Interviewer: The target is a DUF4160 domain-containing protein from the Terrabacteria group, possibly a single domain of it: MPELCRFNGLIIRMFFDDVKRHYKPHVHVIYNKYKATIALDGEVLSGKLPAKEMKRVLAWITLREDELYEAWTKAVRKEDFGKINP

The starting binder is this nanobody, numbered sequentially along the chain: QVQLQESGGGLVQAGGSLRLSCVASGRTDSRDIMVWFRQAPGKERKFVAAILGLVPAHAESVKGRFTISRDNAKNTVHLQMNSLKPEDTAVYYCHSENLRRKDKYWGKGTQVTVSS

This is the structural model for those sequences.
Amino acid sequence: MPELCRFNGLIIRMFFDDVKRHYKPHVHVIYNKYKATIALDGEVLSGKLPAKEMKRVLAWITLREDELYEAWTKAVRKEDFGKINP
Amino acid sequence: QVQLQESGGGLVQAGGSLRLSCVASGRTDSRDIMVWFRQAPGKERKFVAAILGLVPAHAESVKGRFTISRDNAKNTVHLQMNSLKPEDTAVYYCHSENLRRKDKYWGKGTQVTVSS
């Protein structure tokens, strides 16, 4: 799974998954045994994270909004999109 | 405010084609994602295809048969449906969502019926 970023124990990956209700741009986040799918607009689509980590991820998504939307375009096309700074 | 109007539904035999259109009125921008959903009787509403800007995405069940496209000059989104099957029978809904403002809109739907 293509990894976008890793910081503070968070692992953030991006790939398109059309199986369920994940039609809008989103990331997959792993922290210890927690997993969450979070839309780039801040909506939690599935799963959960501890509150502190959720705040960190949401802040990062806001900070890197444009880069994340660019990465999403490449992810949908199954192209390489590189990494994004923490 | 955005208003969405679907058209192009109808009755068609299996193997046939239809082209759905969704005209959006009101203010739109680069964070508007346009989505086609469908709902068969007694079933949940399901994702068919989405387009953000000019970047399309399709549900696996329709890849190769359906193509979403966008004409920004006319504020119109199309769904070209080829090789139609009876299981494609559903009401097709146009949906708009702005990913920054969070406002969401739904069309009234257009019926597609595919006979065997």
């Amino acid at each position: 799974m293509p990894e976008l970023c890793r910081f503070n124990g968070l692992i953030i990956r991006m790939f398109f998954d059309d199986v369920k209700r994940h039609y809008k741009p989103h990331v997959h986040v792993i922290y210890n045994k927690y997993k969450a799918t979070i839309a780039l607009d801040g909506e939690v689509l599935s799963g959960k994270l501890p509150a502190k980590e959720m705040k960190r991820v949401l802040a990062w998504i806001t900070l890197r909004e444009d880069e994340l939307y660019e990465a999403w375009t490449k992810a949908v096309r199954k192209e390489d999109f590189g990494k994004i700074n923490p | 405010q955005v208003q969405l109007q679907e058209s192009g539904g109808g009755l068609v035999q299996a193997g046939g084609s239809l082209r759905l259109s969704c005209v959006a009125s009101g203010r739109t921008d680069s964070r508007d994602i346009m989505v086609w959903f469908r709902q068969a009787p007694g079933k949940e509403r399901k994702f068919v295809a989405a387009i953000l800007g000019l970047v399309p995405a399709h549900a696996e069940s329709v890849k190769g048969r359906f193509t979403i496209s966008r004409d920004n000059a006319k504020n119109t989104v199309h769904l070209q449906m080829n090789s139609l099957k009876p299981e494609d029978t559903a009401v097709y809904y146009c949906h708009s969502e702005n990913l920054r403002r969070k406002d969401k809109y739904w069309g009234k739907g257009t019926q597609v019926t595919v006979s065997s």

Designer: Every structure and outcome here is a computed prediction, not a laboratory measurement.

Interviewer: In the binder's CDR3, E97 hydrogen-bonds to the target's Y23 and forms a salt bridge with its K24, while L99 rests against K24, P25 and Y69. Suppose E97→H and L99→R are introduced. What happens to binding?

Designer: It is predicted to weaken sharply, and no reliable bound arrangement emerges. Histidine gives up the negative charge facing K24, and arginine brings a positive one close by. Either could be responsible.

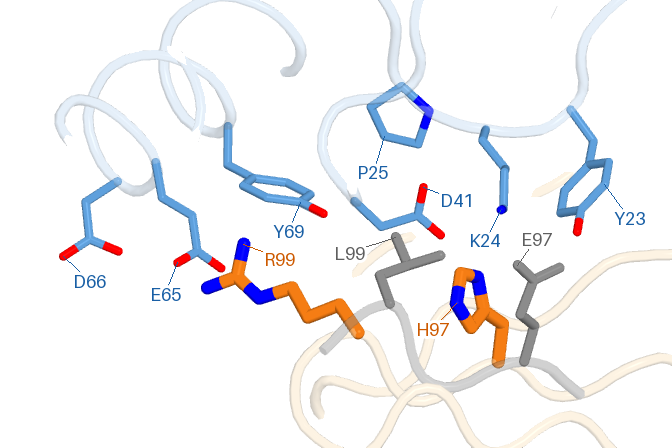
E97→H and L99→R near the target's Y23, K24, P25 and Y69, with old side chains gray, new ones orange and target residues blue. Throughout, dashed lines are the polar contacts of just the one model drawn; the text goes by what most predictions agree on, which may be fewer bonds.

Interviewer: V35 in CDR1 touches the target's Y23. If V35→W is the only difference from the starting design, does binding stay the same?

Designer: No, it is expected to drop steeply, with no convincing placement on the target. There is probably too little room beside Y23 for tryptophan's double ring.

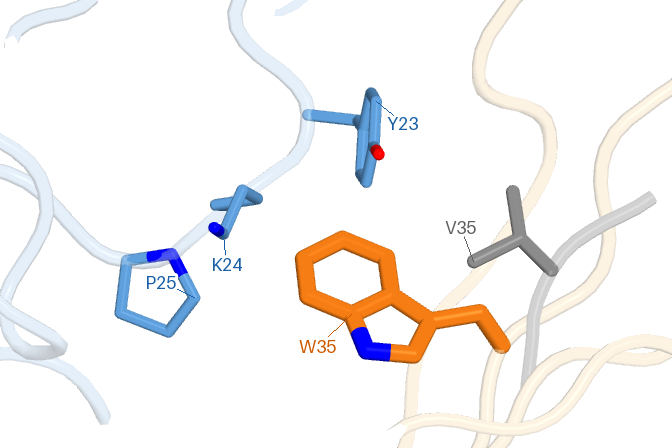
V35→W beside the target's Y23, K24 and P25.

Interviewer: Back at E97, the partner of the target's Y23 and K24, does E97→D make a better binder?

Designer: No, a worse one in the prediction. Aspartate keeps the K24 salt bridge but loses the hydrogen bond to Y23, and the binder's I33 comes away from K24. Being one carbon shorter, aspartate apparently cannot reach both partners.

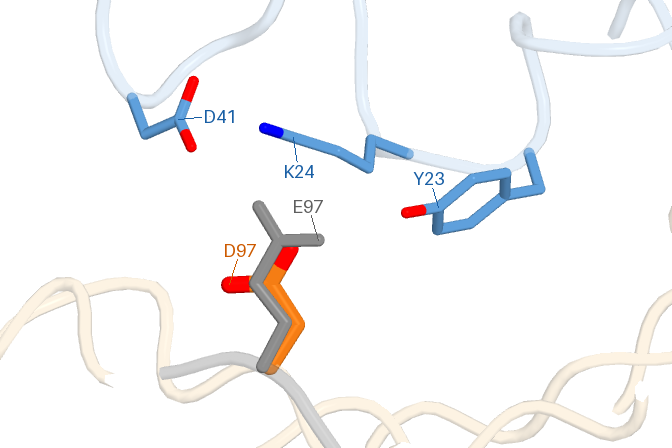
E97→D with the target's Y23, K24 and D41.

Interviewer: L52 in CDR2 lies against the target's P25 and Y69. Tell me what L52→D does to the interaction.

Designer: It loosens the modelled interaction greatly, leaving no dependable complex. Burying a charge against proline and tyrosine rings likely costs it its surrounding water with little in return.

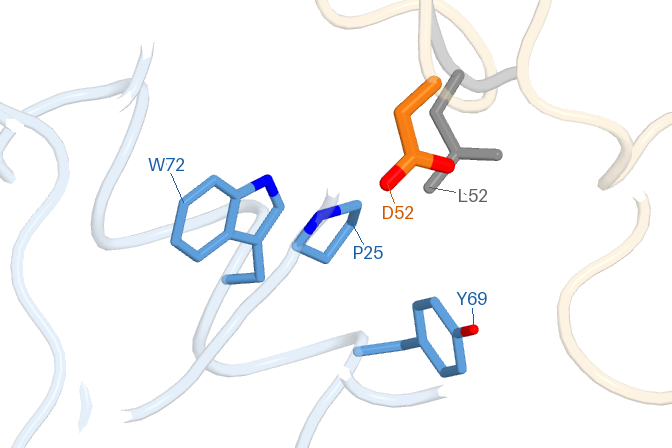
L52→D near the target's P25, Y69 and W72.

Interviewer: A57 in CDR2 touches the target's F16, and L99 sits on its K24, P25 and Y69. What are A57→L and L99→M likely to do to binding?

Designer: Likely enhance it, so this becomes the working design. L57 keeps F16 and also reaches V19 and Y23. M99 holds K24 and P25 but trades Y69 for D41, while the binder's I33 leaves K24. Leucine may fill hydrophobic space that alanine leaves empty, though the two mutations share the credit.

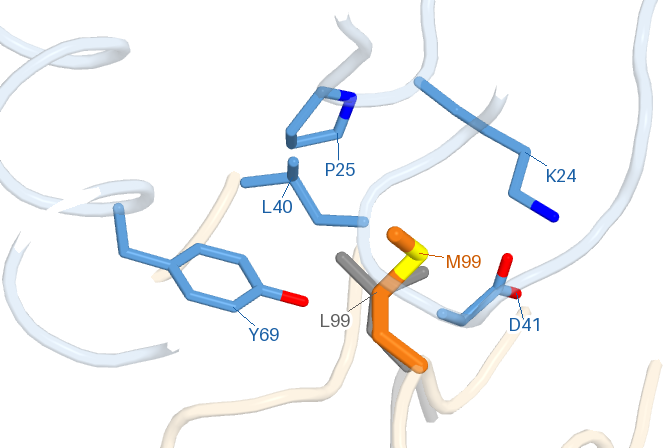
L99→M among the target's K24, P25, D41 and Y69.

Interviewer: Now I33 in CDR1 contacts the target's Y23, and L57 covers F16, V19 and Y23. Is a variant with I33→K and L57→Q stronger or weaker than the working design?

Designer: Much weaker, by prediction, and its position on the target is uncertain. Lysine may be repelled by the target's K24, and glutamine puts a polar group on a greasy patch. I can't separate those effects.

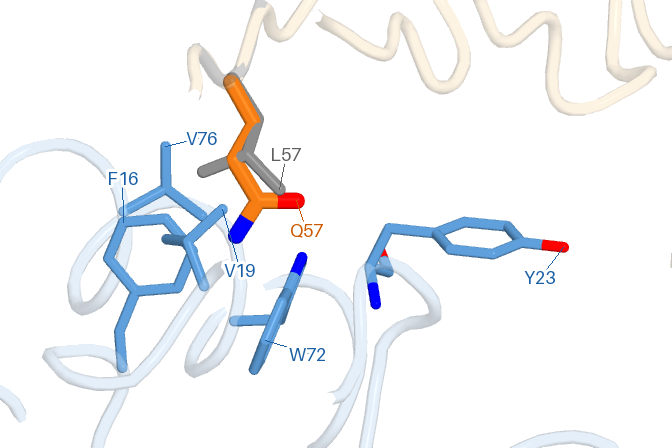
L57→Q, overlaid on the earlier design's pose, with the target's F16, V19, Y23 and V76.

Interviewer: Suppose I33, still against the target's Y23, changes alone, as I33→W. What happens to binding?

Designer: It probably weakens a great deal. Tryptophan touches Y23, K24 and P25, and the binder's M99 gains Y69, but its L52 loses P25. The large ring seems to crowd a neighbor out, so added contact need not mean a better fit.

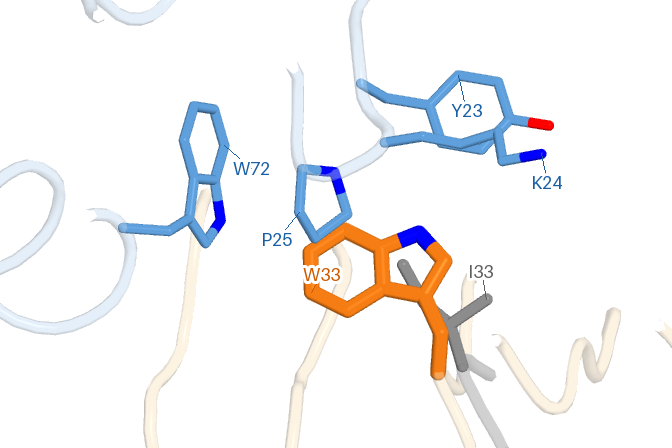
I33→W with the target's Y23, K24 and P25.

Interviewer: With I33 on the target's Y23 and L52 on its P25 and Y69, would binding hold steady after I33→E and L52→Y?

Designer: No, computed binding falls heavily, and no trustworthy complex forms. A partly buried charge at 33 or a bulky ring at 52 could each disrupt this snug region.

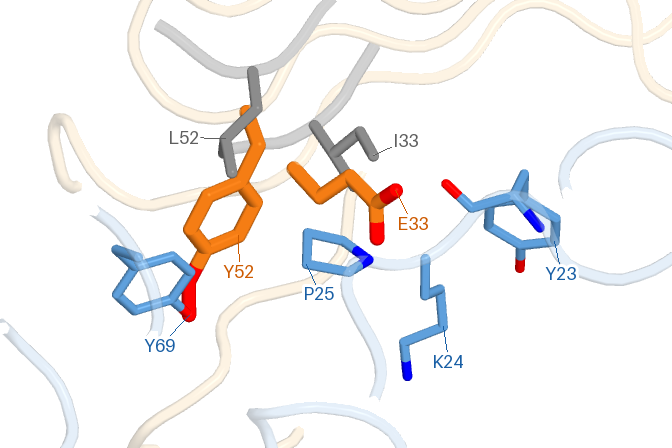
I33→E and L52→Y near the target's Y23, K24, P25 and Y69.

Interviewer: Does L52→I, at that same contact with the target's P25 and Y69, improve the binder?

Designer: No, it is predicted to be worse. Isoleucine keeps P25 but loses Y69, and the binder's M99 slips off P25, although I33 gains K24 and E97 settles against Y23. The different branching may disturb the local fit, but these mixed shifts don't clearly explain the decline.

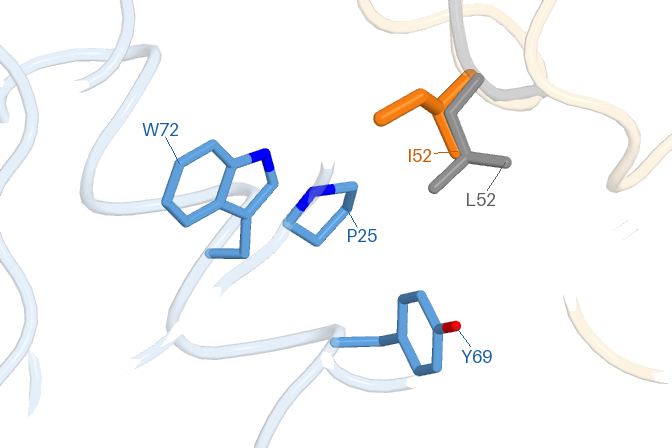
L52→I beside the target's P25, Y69 and W72.

Interviewer: L57 lies on the target's F16, V19 and Y23, and R100 in CDR3 forms a salt bridge with its E65. What do L57→E and R100→Y do to the interaction?

Designer: They loosen it substantially in the model. E57 retains F16 and Y23 but loses V19, and Y100 only grazes E65. Both a charge on the hydrophobic patch and the missing salt bridge plausibly hurt.

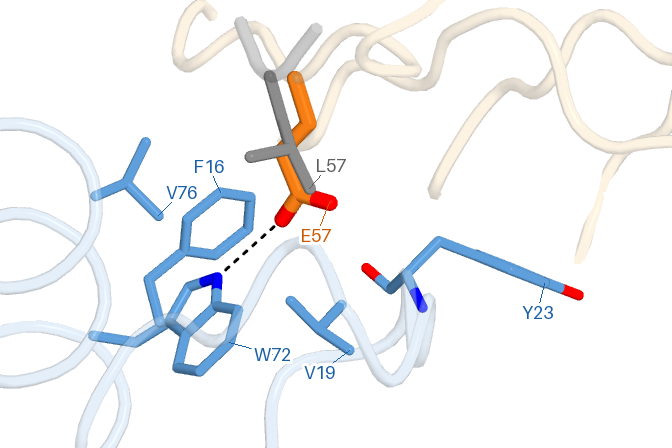
L57→E with the target's F16, V19, Y23 and V76.

Interviewer: A50 in CDR2 just brushes the target's Y23, while E97 bonds to Y23 and K24. What's the likely effect of A50→K with E97→D?

Designer: Likely a severe loss of binding, with no credible docked structure. Aspartate at 97 is already unfavorable alone, and a long, charged lysine may not fit beside Y23, though its share is unknown.

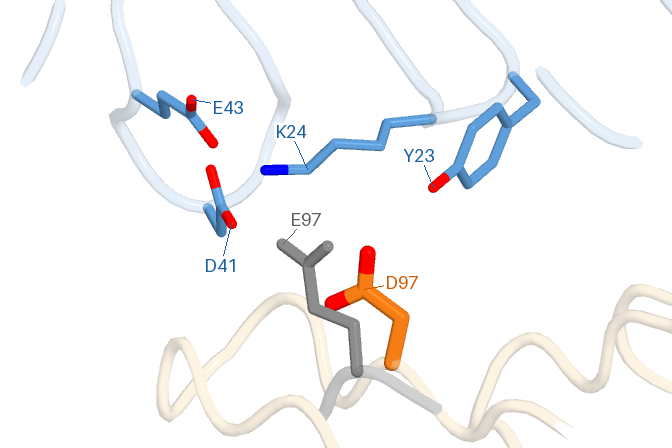
E97→D near the target's Y23, K24, D41 and E43.

Interviewer: M99 touches the target's K24, P25 and D41. Is the M99→W variant a stronger or weaker binder than the working design?

Designer: Far weaker, the prediction says. Tryptophan keeps D41 but leaves K24 and P25 for L40 and Y69. The binder's R100 moves against E65, yet its R31 loses a salt bridge with D66, L52 loses P25, and E97 lies less closely against K24. The rigid ring seems to unsettle the surrounding interface.

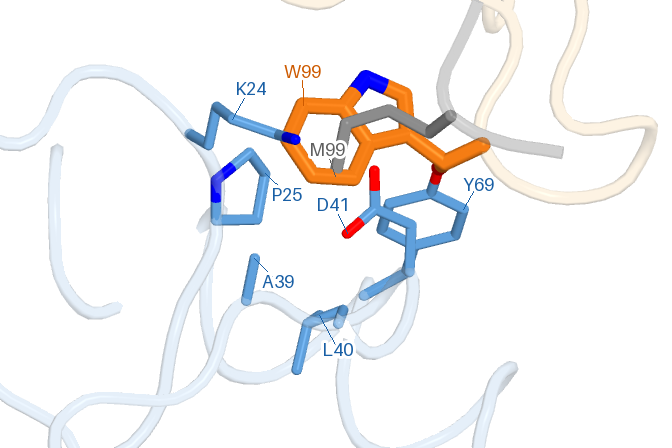
M99→W among the target's K24, P25, L40, D41 and Y69.

Interviewer: L54 in CDR2 has no lasting target contact. K102 in CDR3 leans on the target's D41 and hydrogen-bonds to its backbone. Suppose L54→D and K102→R go in. What happens?

Designer: Binding likely improves, and both join the working design. D54 forms a salt bridge with the target's R77, and R102 preserves the D41 contacts, while the binder's L57 lets go of F16. The new charge pair may help, but neither mutation is assessed alone.

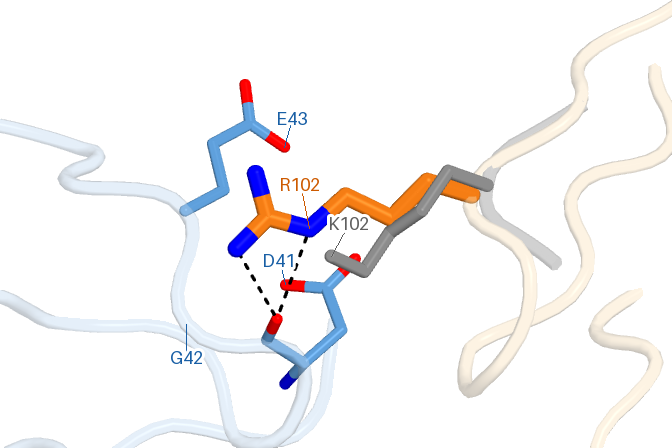
K102→R beside the target's D41, G42 and E43.

Interviewer: I33 contacts the target's Y23, and E97 still engages Y23 and K24. If I33→T and E97→D are the only differences, is binding unchanged?

Designer: No, it is expected to decrease greatly, with no well-defined binding position. That fits the earlier cost of shortening E97, so it says little about threonine itself.

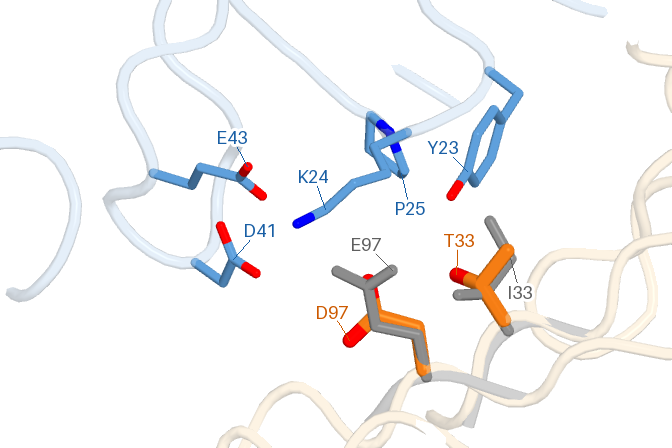
I33→T and E97→D, overlaid on the earlier design's pose, with the target's Y23, K24 and D41.

Interviewer: T28 in CDR1 makes no consistent contact, I33 touches the target's Y23, and L52 its P25 and Y69. Do T28→I, I33→T and L52→T make a better binder?

Designer: Yes, in the prediction they do, and all three carry forward. I28 still has no regular partner, T33 touches Y23 and K24, and T52 keeps only P25. The binder's E97 settles against Y23, but D54 loses its R77 salt bridge and M99 leaves K24 and P25.

Small, uncharged threonines may ease crowding. Still, the contacts don't explain the gain, and no single mutation can claim it. Since Y69 is lost here too, that loss alone is a poor explanation for the L52→I result.

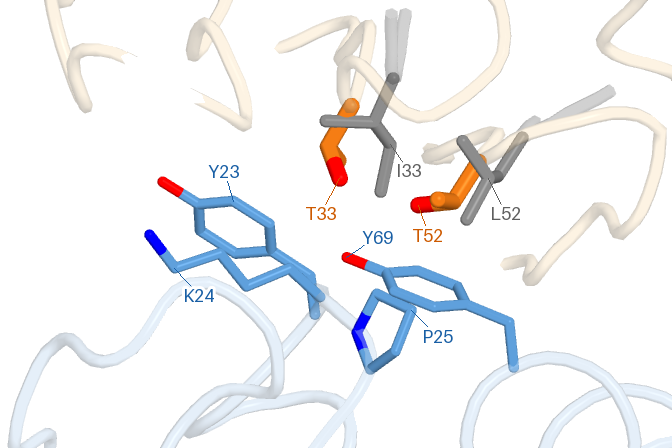
I33→T and L52→T with the target's Y23, K24, P25 and Y69.

Interviewer: T33 now meets the target's Y23 and K24, and L57 its F16, V19, Y23 and V76. Say what T33→K and L57→Y do to the interaction.

Designer: They are predicted to loosen it drastically, and the binder finds no clear seat. Lysine again brings positive charge toward K24, and tyrosine may overfill the space leucine occupies. Either might be enough.

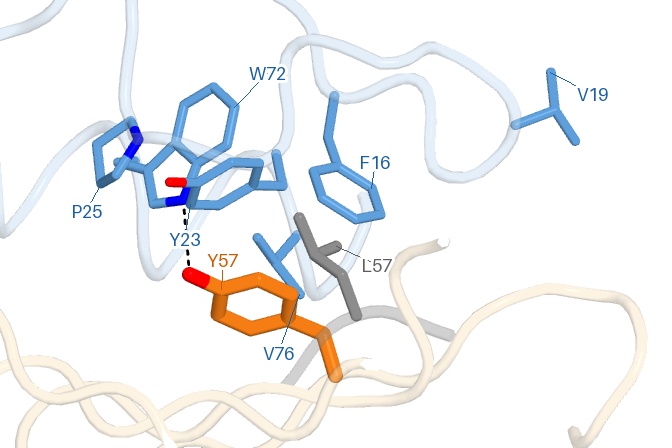
L57→Y near the target's F16, V19, Y23, W72 and V76.

Interviewer: V55 in CDR2 rests on T73 and V76 in a target helix. What's V55→A likely to do to binding?

Designer: Likely strengthen it, so it enters the working design. Alanine keeps both contacts, while the binder's T52 gains Y69 and L57 gains W72. The smaller side chain probably lets CDR2 nestle closer to the helix.

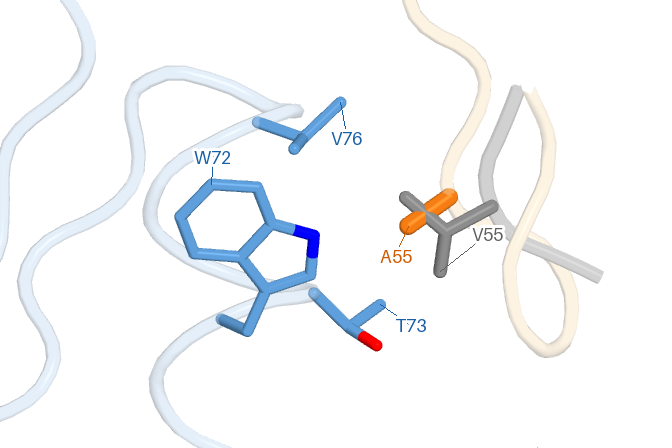
V55→A against the target's W72, T73 and V76.

Interviewer: Which design comes out best overall?

Designer: The one from that step, carrying T28→I, I33→T, L52→T, L54→D, V55→A, A57→L, L99→M and K102→R. It is predicted to bind far better than the start, with a confidently modelled interface.

Its sequence is: QVQLQESGGGLVQAGGSLRLSCVASGRIDSRDTMVWFRQAPGKERKFVAAITGDAPLHAESVKGRFTISRDNAKNTVHLQMNSLKPEDTAVYYCHSENMRRRDKYWGKGTQVTVSS

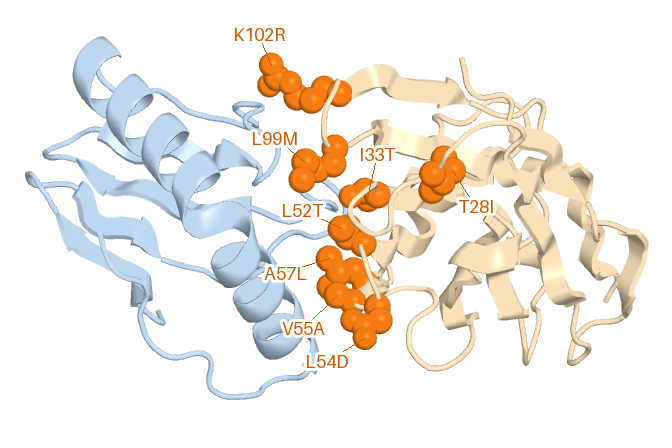
The whole final complex, with the target pale blue, the binder pale orange and side chains that differ from the start as orange spheres.

Interviewer: So what does this target want from a binder?

Designer: The predictions favor a close fit around the target's Y23, K24 and P25. The binder's V35, A50 and framework F37 and F47 surround Y23, while glutamate at 97 has the length and charge to engage both Y23 and K24.

The best design has small, uncharged side chains at binder positions 33, 52 and 55, and a hydrophobic leucine at 57 against the target's V19, Y23, W72 and V76. Flexible methionine at 99 lies on the target's E65 and Y69. Positive residues meet the acidic patches: the binder's R31 pairs with E65 and D66, R100 with E65 and K104 with E43, while R102 lies along D41 to E43.

The predictions argue against tryptophan at binder positions 33, 35 or 99, aspartate at 52, and shortening E97. Charge at 33 or 50, a polar or aromatic replacement for L57, and removing R100 also look risky, though those appear only alongside other mutations.